# Substitutions at an antibody's interface with plasmid maintenance system killer

The surface covered by this antibody was a patch of helices and a short connecting loop on a bacterial protein, plasmid maintenance system killer. A lysine and several small, often polar residues lay in and around the loop. The helical stretch that followed presented an asparagine, a leucine, an arginine and a pair of aspartates.

Target sequence: MIVSFRHKGLAKLFASGSSPKVAPALHNRCLRILDALDAASAPGGMNFPGFDFHALNGFNPTRYTVHVNGPWCITFEFEGENAARVDLEQYH

The binder was an antibody Fv, made of the variable domains of a heavy chain (HC) and a light chain (LC).

Starting design: VH: QVQLVQSGAEVKKPGSSVKVSCKASGGNFNLHNIHWVRQAPGQGLEWIGRIDPDDGDTNYNQKFKGRATITADKSTSTAYMELSSLRSEDTAVYYCARIEPPRIRMFYYWGQGTLVTVSS VL: QIQLTQSPSSLSASVGDRVTITCSASSSVDDIYWYQQKPGKAPKAWIYYTDRLVSGVPSRFSGSGSGTDYTLTISSLQPEDFATYYCQQNENDIWTFGGGTKVEIK

A model of the two together, with the target as the first chain:
């Protein structure tokens, strides 16, 4: 279950199906990733083909990333069985 | 469970406008996006546009930009679609529809439809 | 805006026949959604995410495809499957439908 977001536009997209703060071209891919994340009970449940799921260095607690499109990624933590502090970020 | 109840049938003259209402009831803590889709007699489905009642954000099919205006009133849980400069080819059943769950983005709930007839 | 072309526009088939309906997009889409509509009624959600059946849809229905080319298949046509089927896409928050395929039972 997703219990919190850092990105307000992503939270709105997940709650309502659209968001003026997320580019429309990203909406479908973000929603597919968020749907999978809401159903996951552990970080490893996000390891799908094409997601490029992996842990990010230097974070405590561990943060994970999944590729959206172009430079965009969705990042998150897990609190027990729940996904938390979900964000939409550009990577370098 | 969600219900979408639309206003009654209308007969309009060319050049006039029509405003159709869609009242949502049941089920949800928040209004979600309301979409408008029309179907001319014996024809296919055509998306007009949508509104997010929470922040008023809209998007339209390019064909209807400049003629269609979609609005919402959160206090009454009612969405509206106004189509101006009516022509005979605008004769259609107008549906409101809502996605469910929002993240799947499929029209699961539909209103009963509102027939708008444009004739001289 | 992405155009969806359905083929055929109509067909007649016998009970028990395998029926295939195609939906071609003018450019690549992530997924196609399918609706069933019977005369005088609003459309019903039928298939989402290209290949996932809406709850209550009989298992004789299936969807497939990727990129620009998608299909809906009925493995063994039944009398209650007489309807018009529409495909739909929502890429870039612009929503479009195919022209529909009317399925008639001989």
């Amino acid at each position: 279950m997703i219990v919190s977001f850092r990105h307000k536009g992503l939270a709105k997209l997940f709650a309502s199906g659209s968001s003026p703060k997320v580019a429309p071209a990203l909406h479908n891919r973000c929603l597919r990733i968020l749907d999978a994340l809401d159903a996951a009970s552990a970080p490893g449940g996000m390891n799908f083909p094409g997601f490029d799921f992996h842990a990010l260095n230097g974070f405590n607690p561990t943060r994970y990333t999944v590729h959206v499109n172009g430079p965009w990624c969705i990042t998150f933590e897990f609190e027990g069985e729940n996904a938390a502090r979900v964000d939409l970020e550009q990577y370098h | 469970q969600v219900q979408l109840v639309q206003s009654g049938a209308e007969v309009k003259k060319p050049g006039s406008s029509v405003k159709v209402s869609c009242k949502a009831s049941g089920g949800n803590f928040n209004l979600h996006n309301i979409h408008w889709v029309r179907q001319a007699p014996g024809q296919g489905l055509e998306w007009i546009g949508r509104i997010d009642p929470d922040d008023g954000d809209t998007n339209y099919n390019q064909k209807f930009k400049g003629r269609a205006t979609i609005t919402a009133d959160k206090s009454t849980s009612t969405a509206y679609m106004e189509l101006s400069s009516l022509r005979s080819e605008d004769t259609a059943v107008y549906y409101c529809a809502r996605i469910e769950p929002p993240r799947i983005r499929m029209f699961y709930y539909w209103g009963q439809g509102t027939l708008v007839t444009v004739s001289s | 805006q992405i155009q969806l072309t359905q083929s055929p526009s109509s067909l007649s088939a016998s009970v028990g026949d395998r029926v295939t309906i195609t939906c071609s997009a003018s450019s690549s889409v992530d997924d196609i959604y399918w609706y069933q509509q019977k005369p005088g009624k609003a459309p019903k959600a039928w298939i989402y995410y290209t290949d996932r059946l809406v709850s209550g849809v009989p298992s004789r229905f299936s969807g497939s495809g990727s990129g620009t080319d998608y299909t809906l298949t009925i493995s063994s046509l039944q009398p209650e499957d007489f309807a018009t089927y529409y495909c739909q896409q929502n890429e870039n928050d612009i929503w479009t439908f195919g022209g529909g395929t009317k399925v008639e039972i001989k």

Numbering runs sequentially along each chain and does not follow an antibody convention. Binder residues carry HC or LC, and all others belong to the target. Every structure and binding outcome here came from computation, with no experiment behind it.

In the starting model, HC D52, HC D54 and HC D55 gathered around the target's K12, while HC N33 hydrogen-bonded to S18. CDR-H3 touched F14, A15, S16, L31, D35 and D38, and the light chain met A25, N28 and R32. Each trial made a substitution in the reference, meaning the best design up to that point, and was compared with it.

## Trial 1: HC R103F

HC R103F, in CDR-H3, was expected to reduce affinity severely. The arginine had rested against F14 and formed salt bridges with D35 and D38. With phenylalanine, the antibody could not be placed reliably on the target, so its new contacts were unknown. An aromatic ring cannot pair with acidic side chains as arginine does, which probably explained the loss. The arginine stayed.

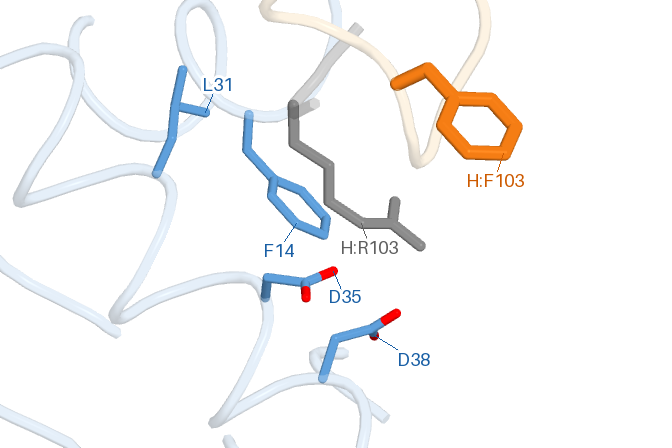
HC R103F, with the variant laid onto the earlier pose, shows the old side chain in gray, the new one in orange and target residues F14, L31, D35 and D38 in blue. These views use one predicted model apiece and draw its polar contacts as dashes; the text counts only contacts that most of the models share.

## Trial 2: HC E100Y

Predicted binding improved with HC E100Y, also in CDR-H3. Neither the glutamate nor the tyrosine touched the target consistently, so direct contacts did not explain the gain. The ring may have supported the loop's shape, or removing a negative charge may have suited a loop that approached D35 and D38. This variant became the reference.

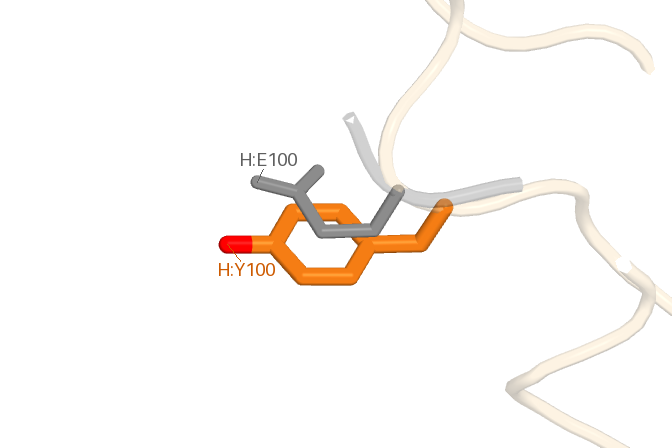
HC E100Y is shown with no target residue near enough to draw.

## Trial 3: LC N92V

In CDR-L3, LC N92V was expected to hurt. Valine sat against A25 just as asparagine had, while elsewhere HC D52 lost a hydrogen bond that it made to S18 in the reference. Valine branches close to the backbone and may have fitted this loop less comfortably, although the local contacts showed no clear cause. The substitution was dropped.

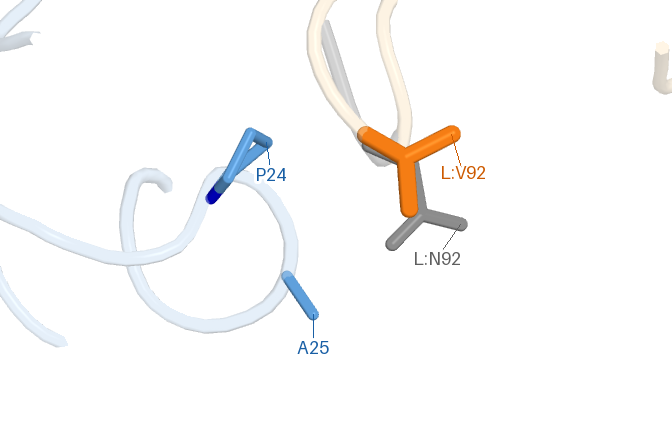
LC N92V is shown beside target residues P24 and A25.

## Trial 4: HC D57Y

HC D57Y left predicted binding essentially unchanged. The CDR-H2 aspartate had only grazed P20, whereas tyrosine packed against it, as aromatic rings often do with proline. HC N33 also gained a hydrogen bond to the S16 backbone, and LC D93 gained packing and a hydrogen bond with H27. These additions brought no clear net benefit, and the reference stood.

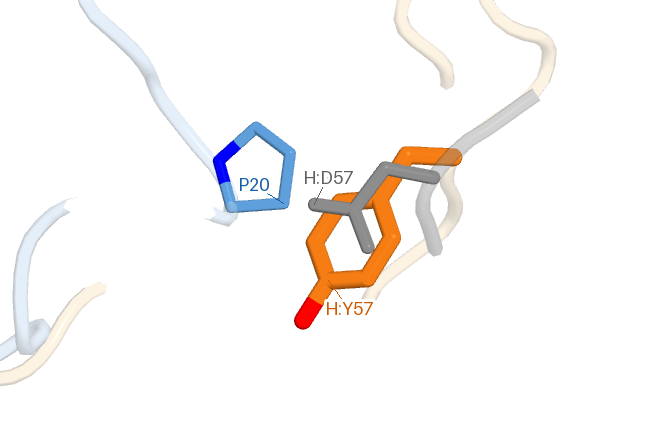
HC D57Y is shown with target residue P20.

## Trial 5: LC D31N

No real change in affinity was expected from LC D31N in CDR-L1. Aspartate had formed a salt bridge with R32, and the similarly sized but neutral asparagine made only faint contact there. The bridge apparently contributed little, perhaps because pairing charges also means giving up their favorable contacts with water. The asparagine was not kept.

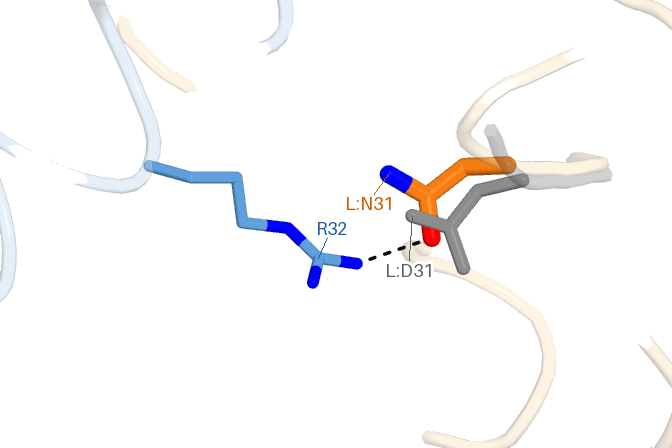
LC D31N is shown with target residue R32.

## Trial 6: HC D55E

Lengthening a CDR-H2 acid with HC D55E was expected neither to help nor to hurt. The salt bridge to K12 gave way to packing against K12 and P20, and HC D52 lost its hydrogen bond to S18. HC D52 and HC D54 still paired with the lysine, which may have cushioned the change. The reference was retained.

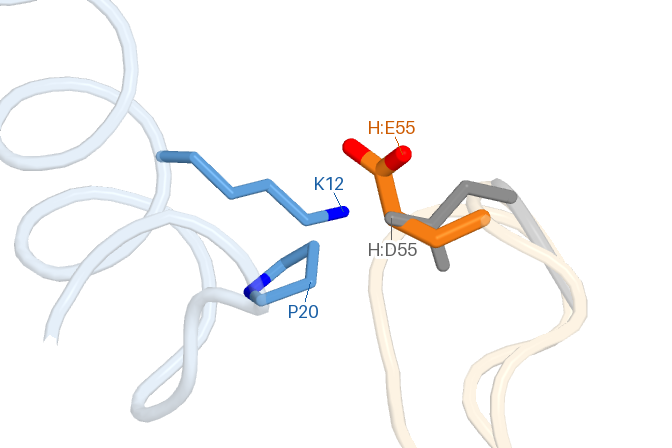
HC D55E is shown alongside target residues K12 and P20.

## Trial 7: HC D55I

With HC D55I, predicted binding again held steady. Isoleucine gave up the K12 salt bridge and leaned on P20, and the bond from HC D52 to S18 disappeared once more. This position therefore seemed not to need a charge. Since both substitutions here shed the S18 bond without a clear penalty, that loss alone was a weak explanation for trial 3. The aspartate remained.

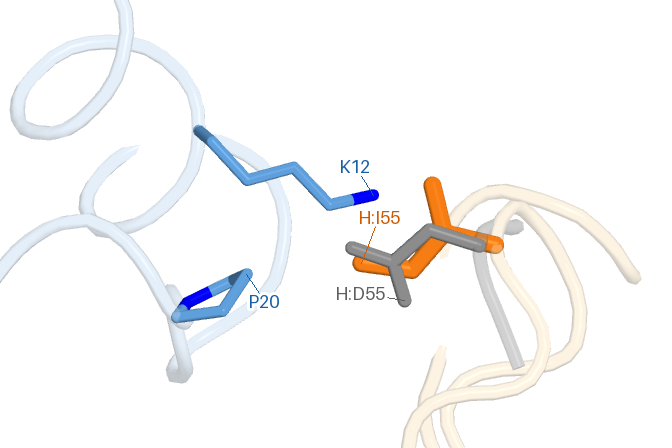
HC D55I is shown with target residues K12 and P20.

## Trial 8: LC Y49R

The CDR-L2 substitution LC Y49R was expected to reduce affinity. Tyrosine had lain against R32. Arginine reached D35 to form a salt bridge, but also brought its positive charge close to that of R32.

The antibody shifted on the target. The backbones of HC N30 and HC L31 gained hydrogen bonds to K12, and HC P102 met F14, while HC D54 and HC D55 lost their salt bridges to K12. Repulsion and rearrangement plausibly outweighed the new contacts, and the tyrosine stayed.

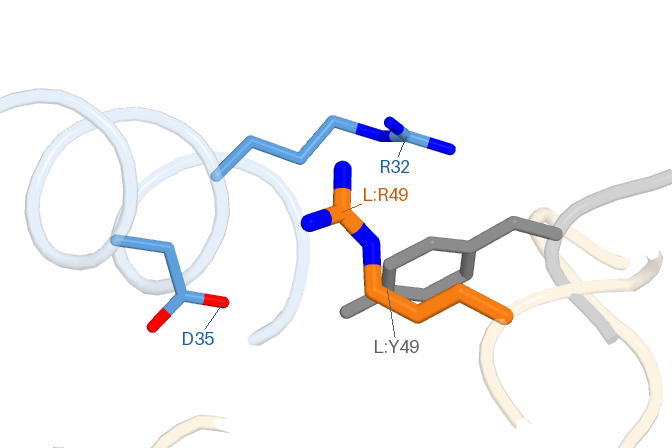
LC Y49R is shown with target residues R32 and D35.

## Trial 9: LC Y49L

LC Y49L made little difference to predicted binding and was not carried forward. Leucine only brushed R32, so the tyrosine's closer packing appeared dispensable. This suggested that the penalty in trial 8 came more from introducing arginine than from removing the ring.

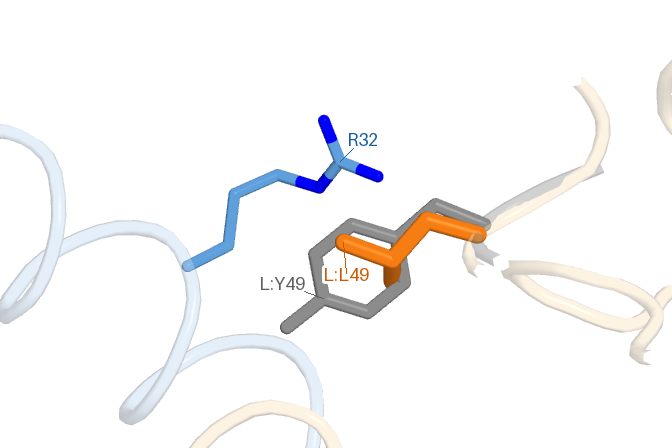
LC Y49L is shown beside target residue R32.

## Trial 10: HC L31I

Affinity was expected to stay about the same after HC L31I in CDR-H1. Leucine had made glancing contact with A15 and S16, and its isomer had no persistent partner on the target. There was probably little to lose at this fringe position, and the reference did not change.

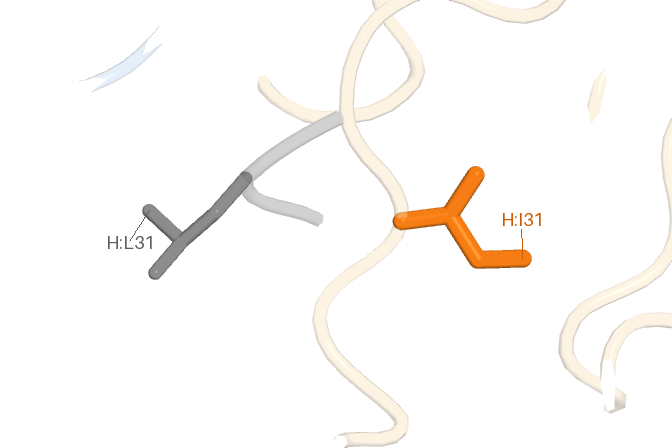
HC L31I is shown with the old binder laid onto the new pose and no target residue close enough to draw.

## Trial 11: LC N92F

LC N92F was neutral for predicted binding. Phenylalanine rested against A25, as both asparagine and valine had. Because this large nonpolar residue was tolerated, neither bulk nor lost polarity readily explained the valine result, leaving its branched shape as a possible cause. The asparagine was kept.

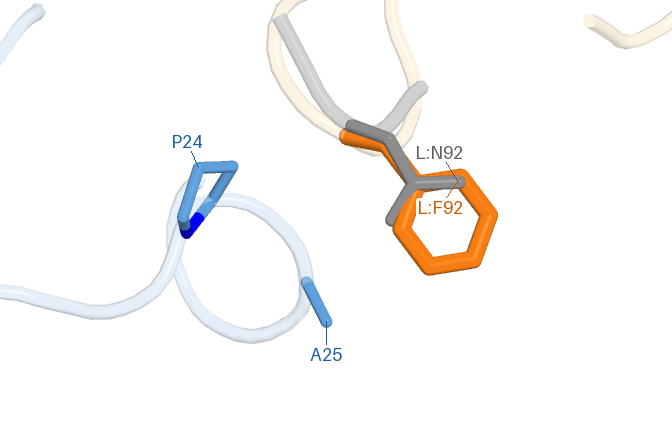
LC N92F is shown with target residues P24 and A25.

## Trial 12: LC D31F

LC D31F was expected to enhance affinity. The aspartate's salt bridge to R32 was replaced by phenylalanine packing against N28. Removing the charge with asparagine had made no clear difference in trial 5, so the benefit likely came from the ring, whose broad face could cover part of the target helix. This variant, which also carried HC E100Y, became the reference.

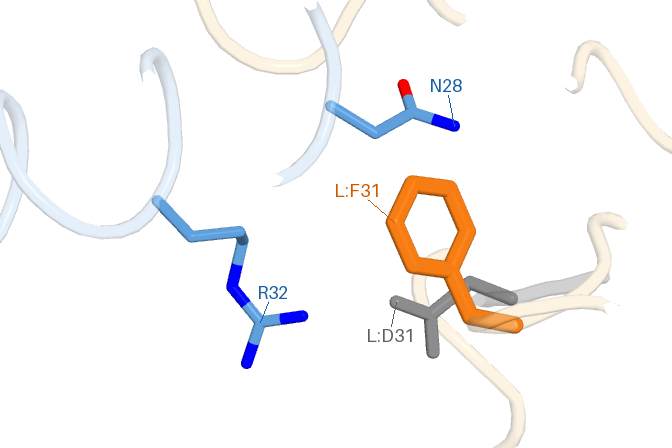
LC D31F is shown with target residues N28 and R32.

## Trial 13: HC N33T

Predicted binding was sharply reduced by HC N33T in CDR-H1. Asparagine had hydrogen-bonded to S18, while threonine scarcely reached S16 or S18. Threonine can form hydrogen bonds too, but its hydroxyl sits closer to the backbone than asparagine's amide does. The site seemed to depend on reach and geometry as well as polarity, and the substitution was discarded.

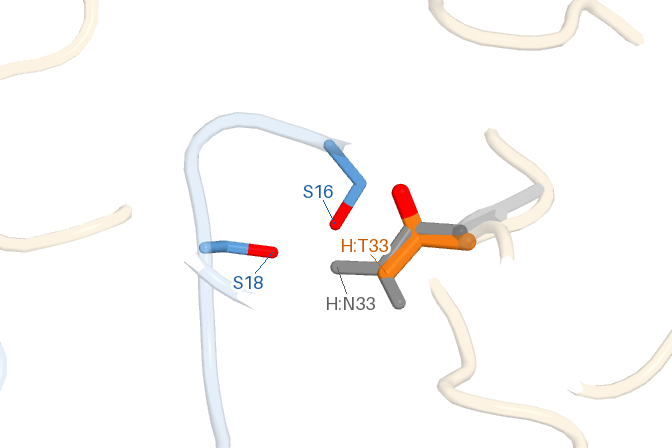
HC N33T is shown with target residues S16 and S18, with the old binder laid onto the new pose.

## Trial 14: HC P102E

Back in CDR-H3, HC P102E was expected to hurt. Proline had nestled against A15 and S16, whereas glutamate found no lasting contact. HC R103 lost its packing on F14, HC D55 its salt bridge to K12, and HC D52 its hydrogen bond to S18.

In exchange, HC R105 gained a hydrogen bond to the F14 backbone and a salt bridge with D35, and LC Y49 hydrogen-bonded to D35. Such widespread changes suggested that the rigid proline helped organize the loop as well as filling space. It stayed in place.

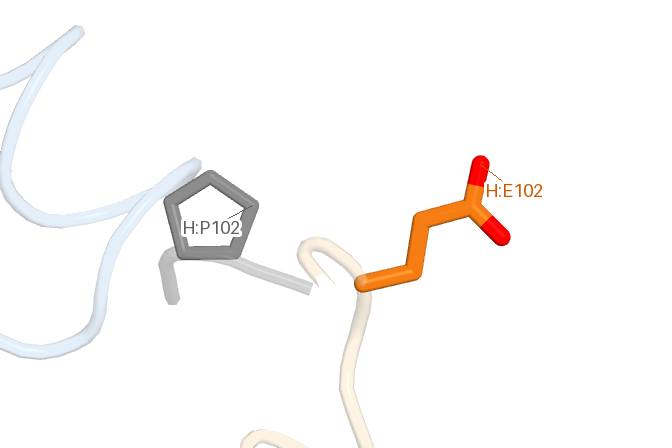
HC P102E is shown with the old binder laid onto the new pose and no target residue near enough to draw.

## Trial 15: HC D57S

HC D57S had no appreciable effect on predicted binding. The smaller serine gave up the aspartate's marginal contact with P20, while nearby HC D55 gained packing against K12. Together with the tyrosine in trial 4, this pointed to a tolerant position. The serine was not adopted.

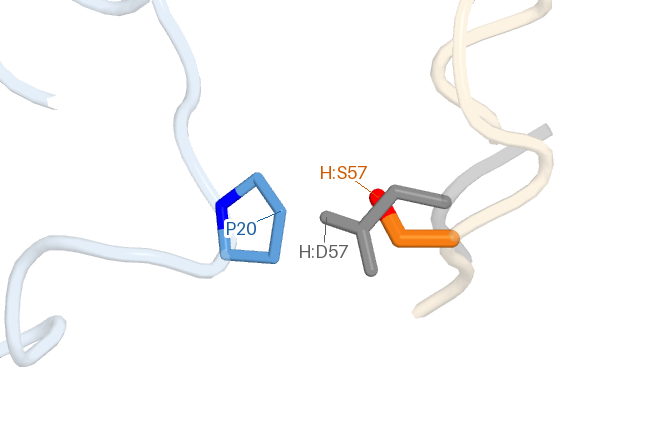
HC D57S is shown with target residue P20.

## The final design: HC E100Y and LC D31F

The best design was the reference established in trial 12.

Final sequences: VH: QVQLVQSGAEVKKPGSSVKVSCKASGGNFNLHNIHWVRQAPGQGLEWIGRIDPDDGDTNYNQKFKGRATITADKSTSTAYMELSSLRSEDTAVYYCARIYPPRIRMFYYWGQGTLVTVSS VL: QIQLTQSPSSLSASVGDRVTITCSASSSVDFIYWYQQKPGKAPKAWIYYTDRLVSGVPSRFSGSGSGTDYTLTISSLQPEDFATYYCQQNENDIWTFGGGTKVEIK

Its predicted binding was greatly improved over the start, though confidence in the modelled interface was only moderate.

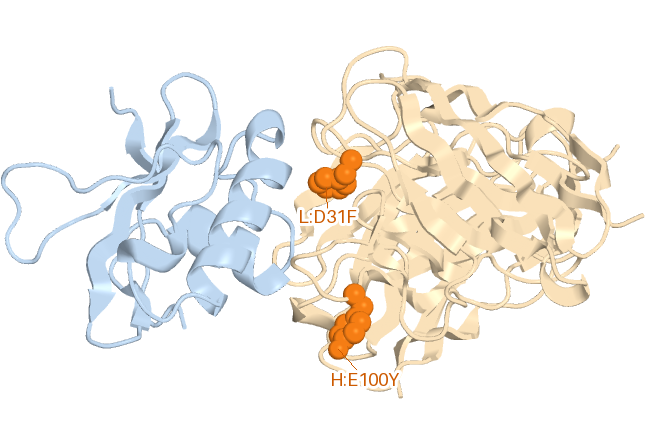
The whole final complex is shown with the target in pale blue, the binder in pale orange and the side chains of HC Y100 and LC F31 as orange spheres.

## What this target wanted from a binder

The predictions favored arginine at HC 103, where a long, positive side chain could lie against F14 and pair with D35 and D38. They also favored asparagine at HC 33, with the reach to hydrogen-bond to S18, and compact proline at HC 102 against A15 and S16. Each was tested against only one alternative. Aromatic residues were preferred at LC 31, where phenylalanine covered N28, and at HC 100, where tyrosine seemed to act indirectly.

The final model also placed the acids HC D52 and HC D54 at K12, HC R105 against G17, N28 and L31, and LC N90 in a hydrogen bond with N28, though none of these was varied. HC 55 and HC 57 accepted quite different side chains without clear gain or loss.

The predictions argued against a positive charge at LC 49 beside R32, valine at LC 92 and glutamate at HC 102. Above all, they argued against giving up the arginine at the acidic patch or the asparagine at S18.